# Mutating a minibinder against a Holliday junction resolvase

The starting design was a 66-residue minibinder with a strand near its N-terminus and a helix toward its C-terminus, and it had no reliably predicted way of sitting on its target. That target was a Holliday junction resolvase from Candidatus Competibacteraceae, or possibly one domain of it. All structures and binding outcomes here were computed, and none came from an experiment.

Target sequence: MTAMQRRKGKVGELELVRLLRELLGANVARNLEQSRQGGADLLGLPGWAIEVKRAARARLSEWWLQTCTQAEVTGQRPALFYRLDRQPWRVVIPVRYFAEGFENAPMWMNVETSIEVFAALVRESLP

Starting binder: MKIDFIVTWSNGNHIHIIMVIEDDDSGGVKVLVEVDSLDDDDLDEVEHLVEKLLKPLTKILRRFRR

Folding the sequences together gives this model.
């Protein structure tokens, strides 16, 4: 991984922290200890294990598997946030947490949408 | 404002739900759904899914826009 790729990832996480604080009022912060221990990339959004990817090309199947695996370790709900070059941020979350009647849906049954929609769904969703 | 959802419905199948939320204060929300070929029972289920995803969003956005 090049130094430019590491800087792009760090800048992306800081941008996302700012946006989530504005939309949710949460004390979201980067997880500075994840490099040796694993775990979620962001902290401060209760109940959610947030994975963040900033890249030129999408690797959604790989990223989603990583996101779900990490969330399972902590017993939290997975959320993948990603941004491709010259594209807006996107959020991937399981259908099971938001659609009544789909509570038993598998984790591969997911929804990709915007950060603004994610914030609205979180405010209106059951815990 | 244009908001889209991409729902993975089954292995290899996707549903692309596009919501167009009017910014001119008309109060309208247009929903465009692109799906693979489905029978009538699947259409009802898709409508229910769309309703469950739209409800909190439209309520909040209408209040927030004013």
């Amino acid at each position: 991984m090049t130094a430019m790729q590491r800087r792009k990832g760090k800048v992306g996480e800081l941008e996302l922290v700012r946006l989530l604080r504005e939309l949710l009022g949460a004390n979201v912060a980067r997880n500075l200890e994840q490099s040796r221990q694993g775990g979620a990339d962001l902290l401060g959004l209760p109940g959610w294990a947030i994975e963040v990817k900033r890249a030129a090309r999408a690797r959604l199947s790989e990223w989603w598997l990583q996101t779900c695996t990490q969330a399972e370790v902590t017993g939290q709900r997975p959320a993948l946030f990603y941004r491709l070059d010259r594209q807006p941020w996107r959020v991937v979350i399981p259908v099971r947490y938001f659609a009544e009647g789909f509570e038993n849906a598998p984790m591969w049954m997911n929804v990709e949408t915007s950060i603004e929609v994610f914030a609205a769904l979180v405010r209106e969703s059951l815990p | 404002m244009k908001i889209d959802f991409i729902v993975t419905w089954s292995n290899g199948n996707h549903i692309h739900i596009i919501m167009v939320i009017e910014d001119d204060d008309s109060g309208g929300v247009k929903v465009l759904v692109e799906v693979d070929s489905l029978d009538d029972d699947d259409l009802d289920e898709v409508e229910h899914l769309v309703e469950k995803l739209l409800k909190p969003l439209t309520k909040i956005l209408r209040r927030f826009r004013r």

Each candidate was made from the best design so far and compared with it. Mutations always refer to the binder.

1. The first candidate, F5Y/L49G, added a hydroxyl to a ring in the binder's first strand and removed a side chain from its helix. With no settled pose, neither old residue had a known partner. Per the model, the pair probably lowered affinity for the target. The pose remained uncertain, and the starting design stayed. Glycine tends to destabilize helices, which may have contributed, but the two mutations could not be judged separately.

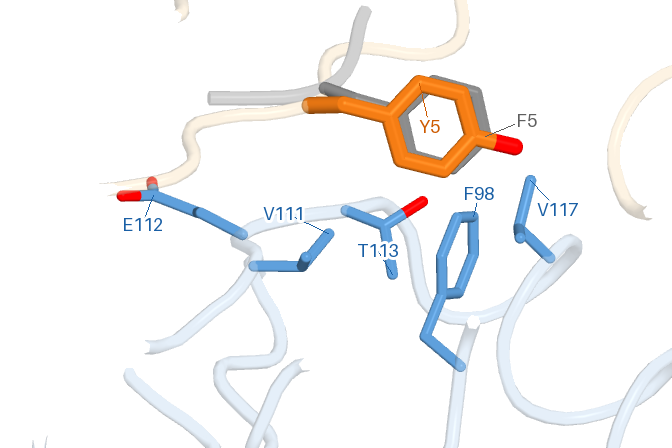
F5Y beside the target's F98, V111, E112, T113 and V117, with the old side chain in gray, the new one in orange and target residues in blue. Each close-up shows one of several predicted models, with close polar atoms joined by dashes; a bond that most other predictions lack is treated as absent in the text.

2. D4Y/L53Y placed tyrosines in the strand and the helix, replacing an acid and a leucine that had no assignable contacts. Within the binder, these changes decreased predicted affinity. No dependable pose emerged, so contacts could not explain the result, and both mutations were dropped.

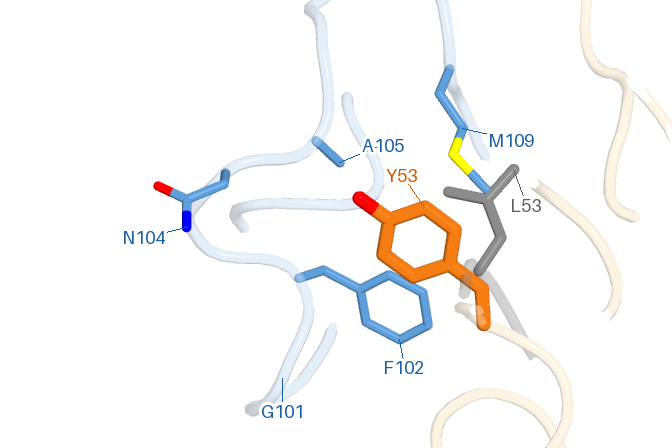
L53Y near the target's G101, F102 and M109, with the old binder laid onto the new pose.

3. K59R exchanged one positive side chain for another in the helix, at a position with no established partner. Where this mutation was made, computed affinity was roughly preserved. The binder still had no clear placement, and the similar charge and length may explain why so little changed. K59 was retained.

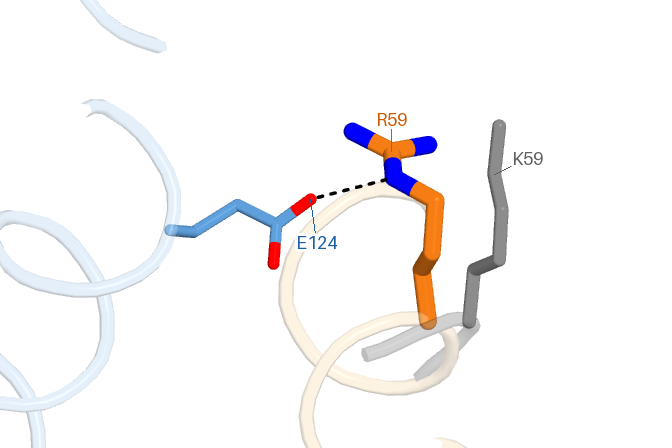
K59R near the target's E124, with the old binder laid onto the new pose.

4. F5R/N11D introduced a positive charge in the strand and a negative one in the following loop. Neither old residue had reliable contacts. Taken together, the mutations appeared to disfavor binding in the model. The pose was again unresolved, leaving no way to say which one mattered, and the pair was discarded.

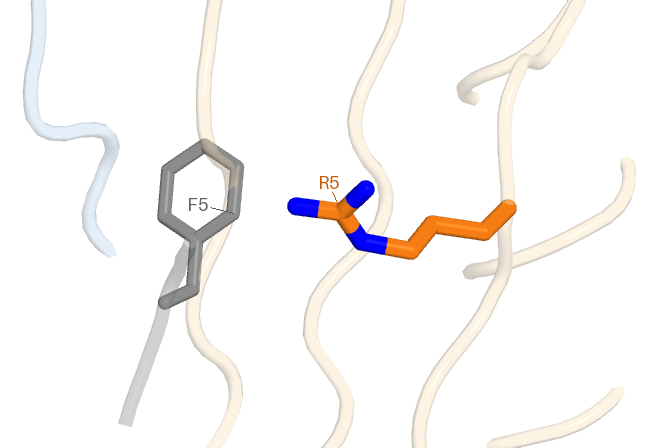
F5R with the old binder laid onto the new pose and no target residue close enough to draw.

5. V7D replaced a strand valine, also without a known partner, with aspartate. Predicted binding affinity following the change turned out lower. There was still no trustworthy pose, but aspartate is a poor strand former and costly to bury, either of which could account for the decline. The valine stayed.

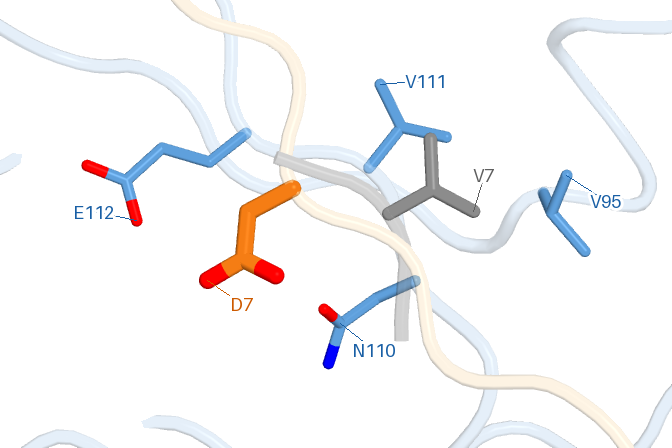
V7D beside the target's V95, N110, V111 and E112.

6. S10G removed the side chain from a loop serine just past the strand, where no contact had been established. Per the model, it probably boosted affinity, and the candidate became the best design so far. The binder now had a credible pose, with its strand paired against the target's strand around N110 to E112 and its helix against F98 and F102. G10 itself only grazed the target's W108, so direct contact explained little. Glycine may have let the loop bend in a way that suited the pairing.

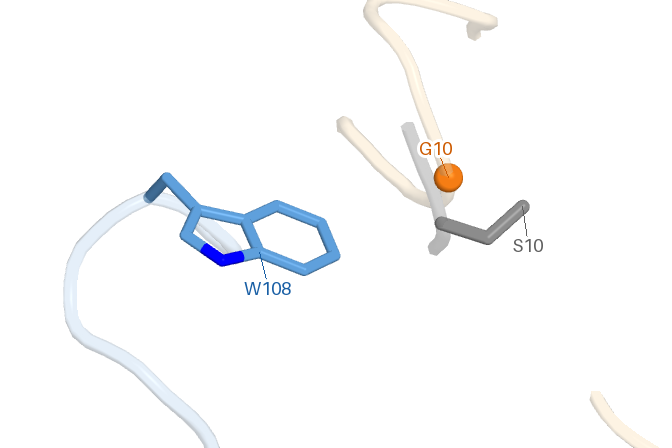
S10G next to the target's W108.

7. F5S/L53I altered both halves of that interface. F5 had rested against the target's F98, V111, T113 and V117, and L53 against F102. The double change increased the binder's predicted affinity and was carried forward. S5 hydrogen-bonded to the target's T113, I53 lay against F98, and the binder's H48 and P56 picked up F102 and F98, respectively. The binder's D4 gained a backbone hydrogen bond to R90 while losing its salt bridge to that residue and its backbone bond to T113, and the binder's F64 left V117. Removing the bulky ring may have let the helix settle onto F98, though neither mutation was tested alone.

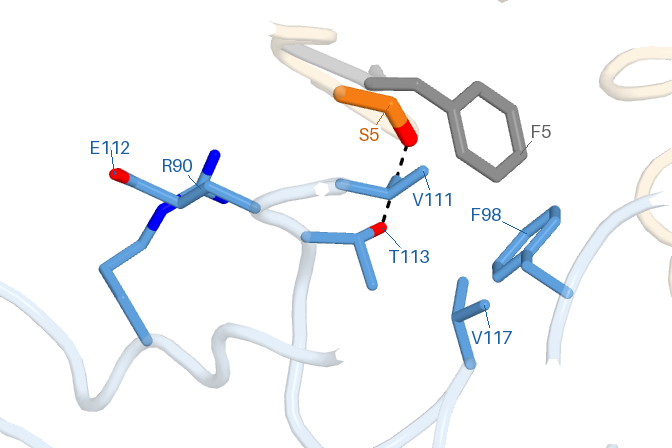
F5S among the target's R90, F98, V111, E112, T113 and V117.

8. T8I/I53V made a strand residue nonpolar and shortened a helix residue. T8 had held the target's N110 through both a backbone pairing and a further hydrogen bond, while I53 had leaned on F98. With these mutations, computed affinity fell sharply. The model could no longer place the binder with confidence, and the pair was dropped. Losing the threonine hydroxyl, reaching less far toward F98, or both could have been responsible.

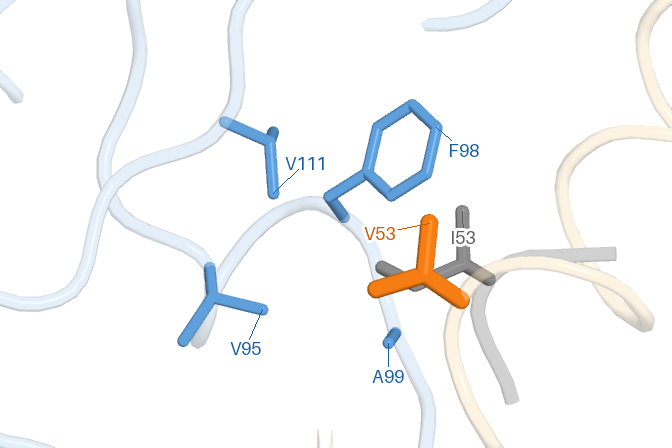
I53V near the target's V95, F98, A99 and V111.

9. L49Q put a polar amide in place of a helix leucine that had been pressed against the target's F102. Taken on its own, it appeared to strongly disfavor binding in the model. The pose became unreliable, and leucine was kept. An aromatic ring such as F102 offers a greasy surface, where glutamine would probably give up hydrogen bonds to water for little return.

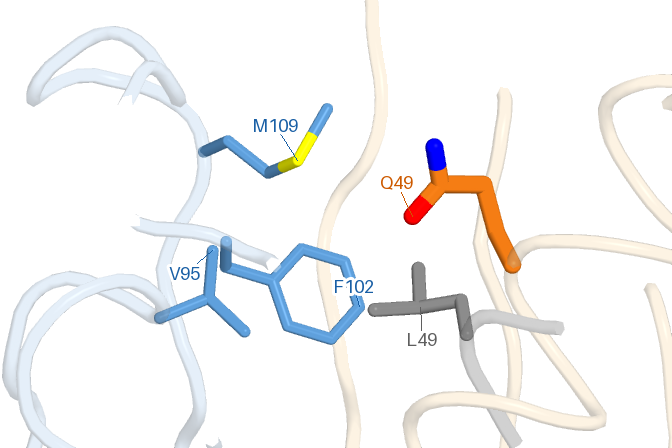
L49Q beside the target's V95, F102 and M109.

10. P56K replaced a proline within the helix that had been touching the target's F98. Predicted affinity following this mutation turned out higher, making it the best design so far. K56 kept the F98 contact and added a salt bridge to the target's E124, although the binder's V7 lost its packing on V111. Lysine plausibly suited the spot because its hydrocarbon stem could lie along the ring while its charged tip reached the acid. Restoring the backbone NH that proline lacks may also have steadied the helix.

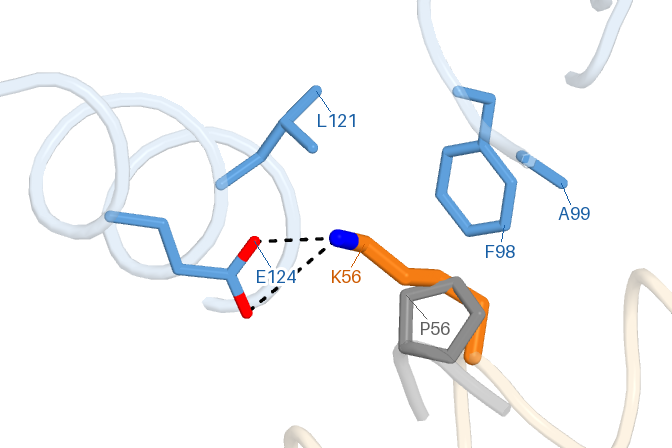
P56K with the target's F98, A99, L121 and E124.

11. D24E lengthened an acidic loop residue that had no persistent contact with the target. Per the model, it probably lowered affinity a great deal. E24 made no lasting contact either, so the interface offered no explanation. An effect on the loop's own shape was possible, and the aspartate stayed.

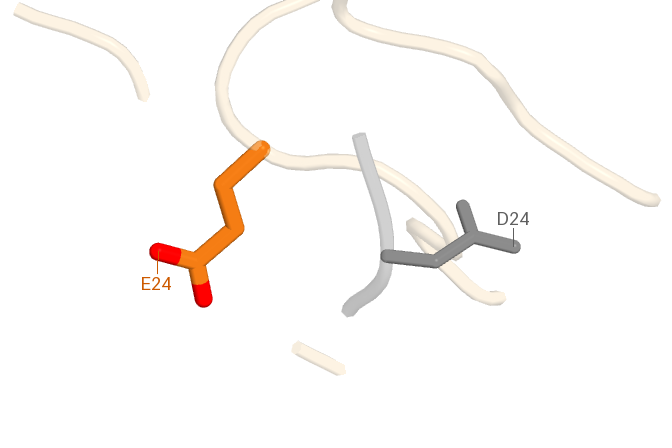
D24E with the old binder laid onto the new pose and no target residue within drawing range.

12. I6L moved the branch point of a strand side chain. I6 had paired with the target's E112 through the backbone and also packed against it. Within the binder, this change greatly decreased predicted affinity and was not kept. L6 retained the backbone bond but lost the packing, while the binder's V7 regained V111. Isoleucine branches right next to the backbone and favors strands more than leucine does, so it may have held this segment in a better shape for pairing.

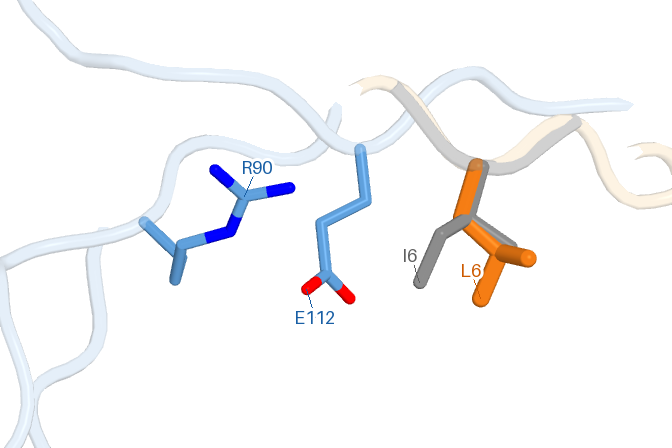
I6L beside the target's R90 and E112.

13. T8V swapped a hydroxyl for a methyl group at the strand residue that was hydrogen-bonded to the target's N110. Where this mutation was made, modelled affinity dropped steeply. The binder lost its well-defined pose, and T8 stayed. Valine and threonine are nearly the same shape, which pointed to the hydroxyl and its bond to N110 as the likely missing piece.

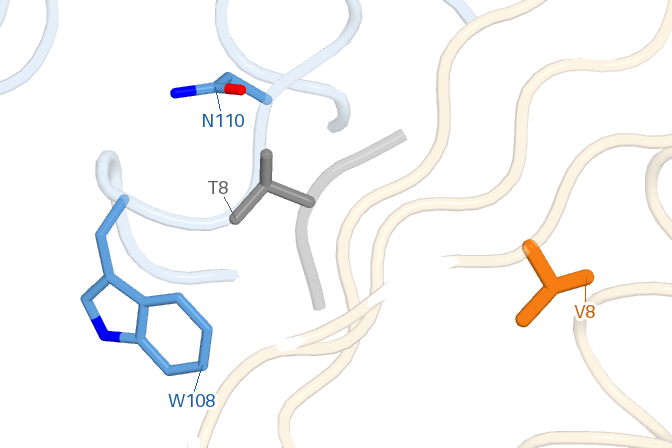
T8V near the target's W108 and N110, with the variant laid onto the earlier design's pose.

14. I6L/T8V combined the two strand mutations, at the residues paired with the target's E112 and N110. Together, they appeared to heavily disfavor binding in the prediction. No convincing pose remained, and the candidate was set aside. Each had been damaging alone, and there was no sign that one compensated for the other.

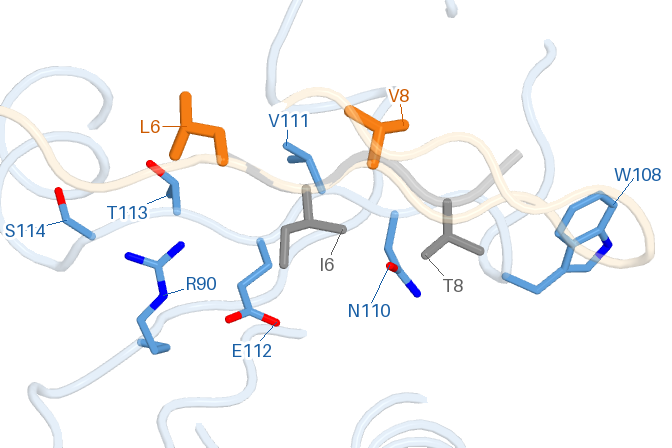
I6L/T8V along the target's N110 to S114, with R90 and W108 nearby.

15. I6L/L49Q changed the strand residue lying against the target's E112 and the helix residue that by now touched both F102 and M109. Computed affinity following the pair turned out far lower. The binder could not be placed reliably, and neither mutation was kept. As their separate results suggested, the strand pairing and the hydrophobic patch may both have suffered.

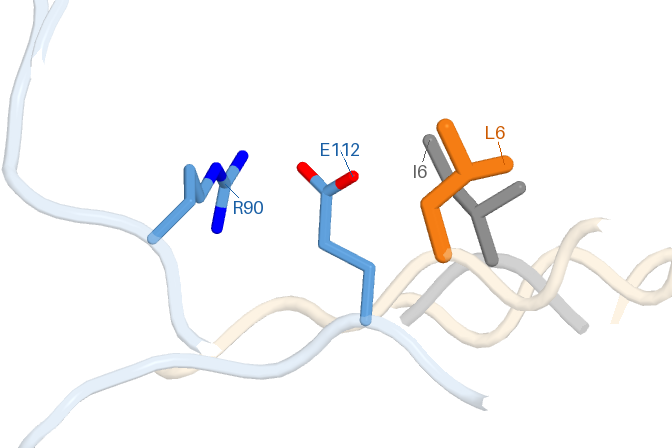
I6L near the target's R90 and E112.

16. H48Y/L49I changed neighboring helix residues. H48 had rested on the target's F102, and L49 on F102 and M109. Per the model, the pair probably boosted affinity, and this became the best design so far. Y48 lay against both G101 and F102 and hydrogen-bonded to the G101 backbone, while I49 kept leucine's partners. Elsewhere, the binder's V7 met V111, I53 reached F102 and K56 reached A99. Tyrosine's longer reach and hydroxyl seemed well matched to this target loop, but its contribution could not be separated from that of I49.

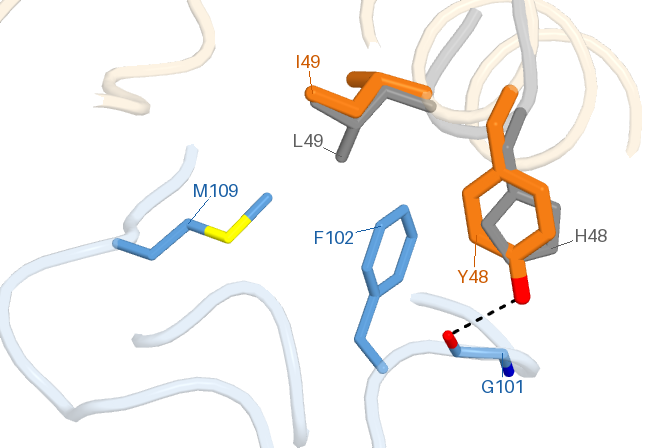
H48Y/L49I against the target's G101, F102 and M109.

17. I6L/T8V was then made on the updated design, where I6 and T8 still engaged the target's E112 and N110. The changes greatly decreased the binder's predicted affinity and were dropped. This time both backbone pairings survived, L6 packed against E112, and the binder's D4 gained a salt bridge to R90. However, the additional bond from position 8 to N110 disappeared, as did the bond from the binder's S5 to T113. Backbone pairing seemed insufficient without those polar contacts.

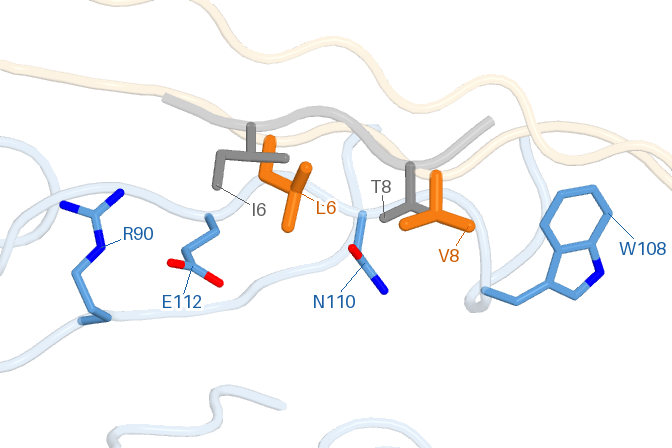
I6L/T8V with the target's R90, W108, N110 and E112.

18. T8V was also made alone on this design, again replacing the threonine bonded to the target's N110. With this mutation, expected affinity fell a long way, so T8 remained. V8 only brushed M109, N110 and V111. The binder's D4 gained a salt bridge to R90, but its I3, V7 and I49 lost their packing on V117, V111 and M109, respectively. The spread of these losses suggested that the hydroxyl helped seat the whole strand.

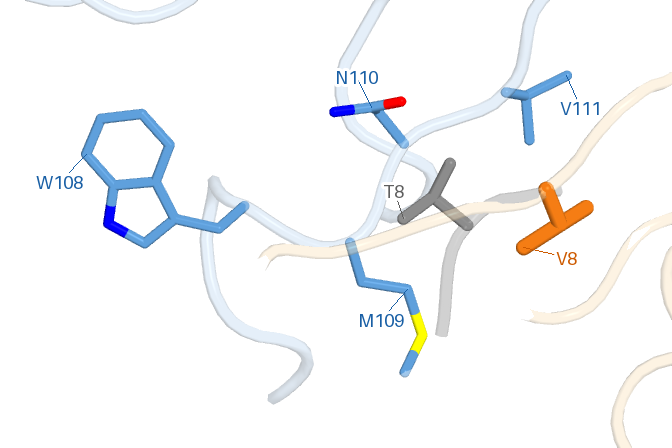
T8V near the target's W108, M109, N110 and V111.

19. W9L shrank a strand tryptophan that had been lying against the target's M109. Taken on its own, it appeared to disfavor binding in the model, and the tryptophan stayed. L9 made only glancing contact with W108 and M109, while the binder's Y48 lost its packing on G101, I49 on M109 and I53 on F102. The broad indole ring may have both covered the methionine and supported the neighboring helix contacts.

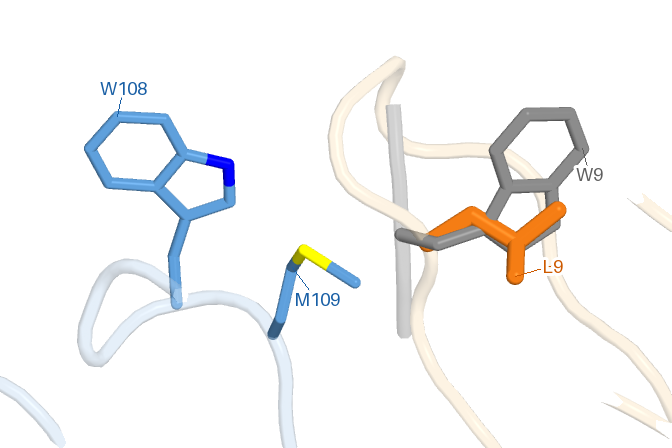
W9L beside the target's W108 and M109.

The best design overall was candidate 16, which carried F5S, S10G, H48Y, L49I, L53I and P56K. It had a confidently modelled interface and was predicted to bind far better than the start.

Final binder: MKIDSIVTWGNGNHIHIIMVIEDDDSGGVKVLVEVDSLDDDDLDEVEYIVEKILKKLTKILRRFRR

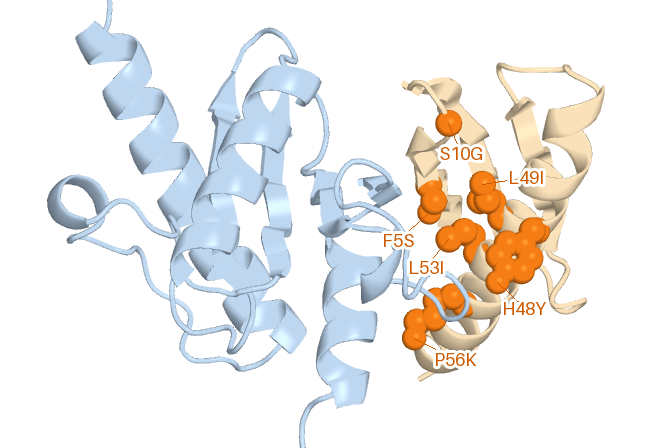
The final complex, with the target in pale blue, the binder in pale orange and the side chains that differ from the start as orange spheres.

The predictions favored a binder that paired a strand with the target's N110 to E112. Along that binder strand, they preferred a branched isoleucine at position 6 against E112, a threonine hydroxyl at 8 for N110, and a large aromatic at 9 over M109, followed by a flexible glycine at 10. A small polar S5, introduced together with I53, bonded to T113. The binder's I3 and V7 supplied hydrophobic contacts to V117 and V111, and D4 made a backbone bond to R90.

On the binder's helix, the predictions favored nonpolar cover for the target's F98, F102 and M109, provided by I49, I53, L57 and the stems of K52 and K56, with Y48 bonding to the G101 backbone. The positive K56 and R63 met the target's E124, while I60 and F64 lay against A120 and E116. The choices they argued against were leucine at binder position 6 or 9, a nonpolar residue at 8, aspartate at 7, glutamine at 49, proline at 56 and, for reasons the contacts did not reveal, glutamate at 24.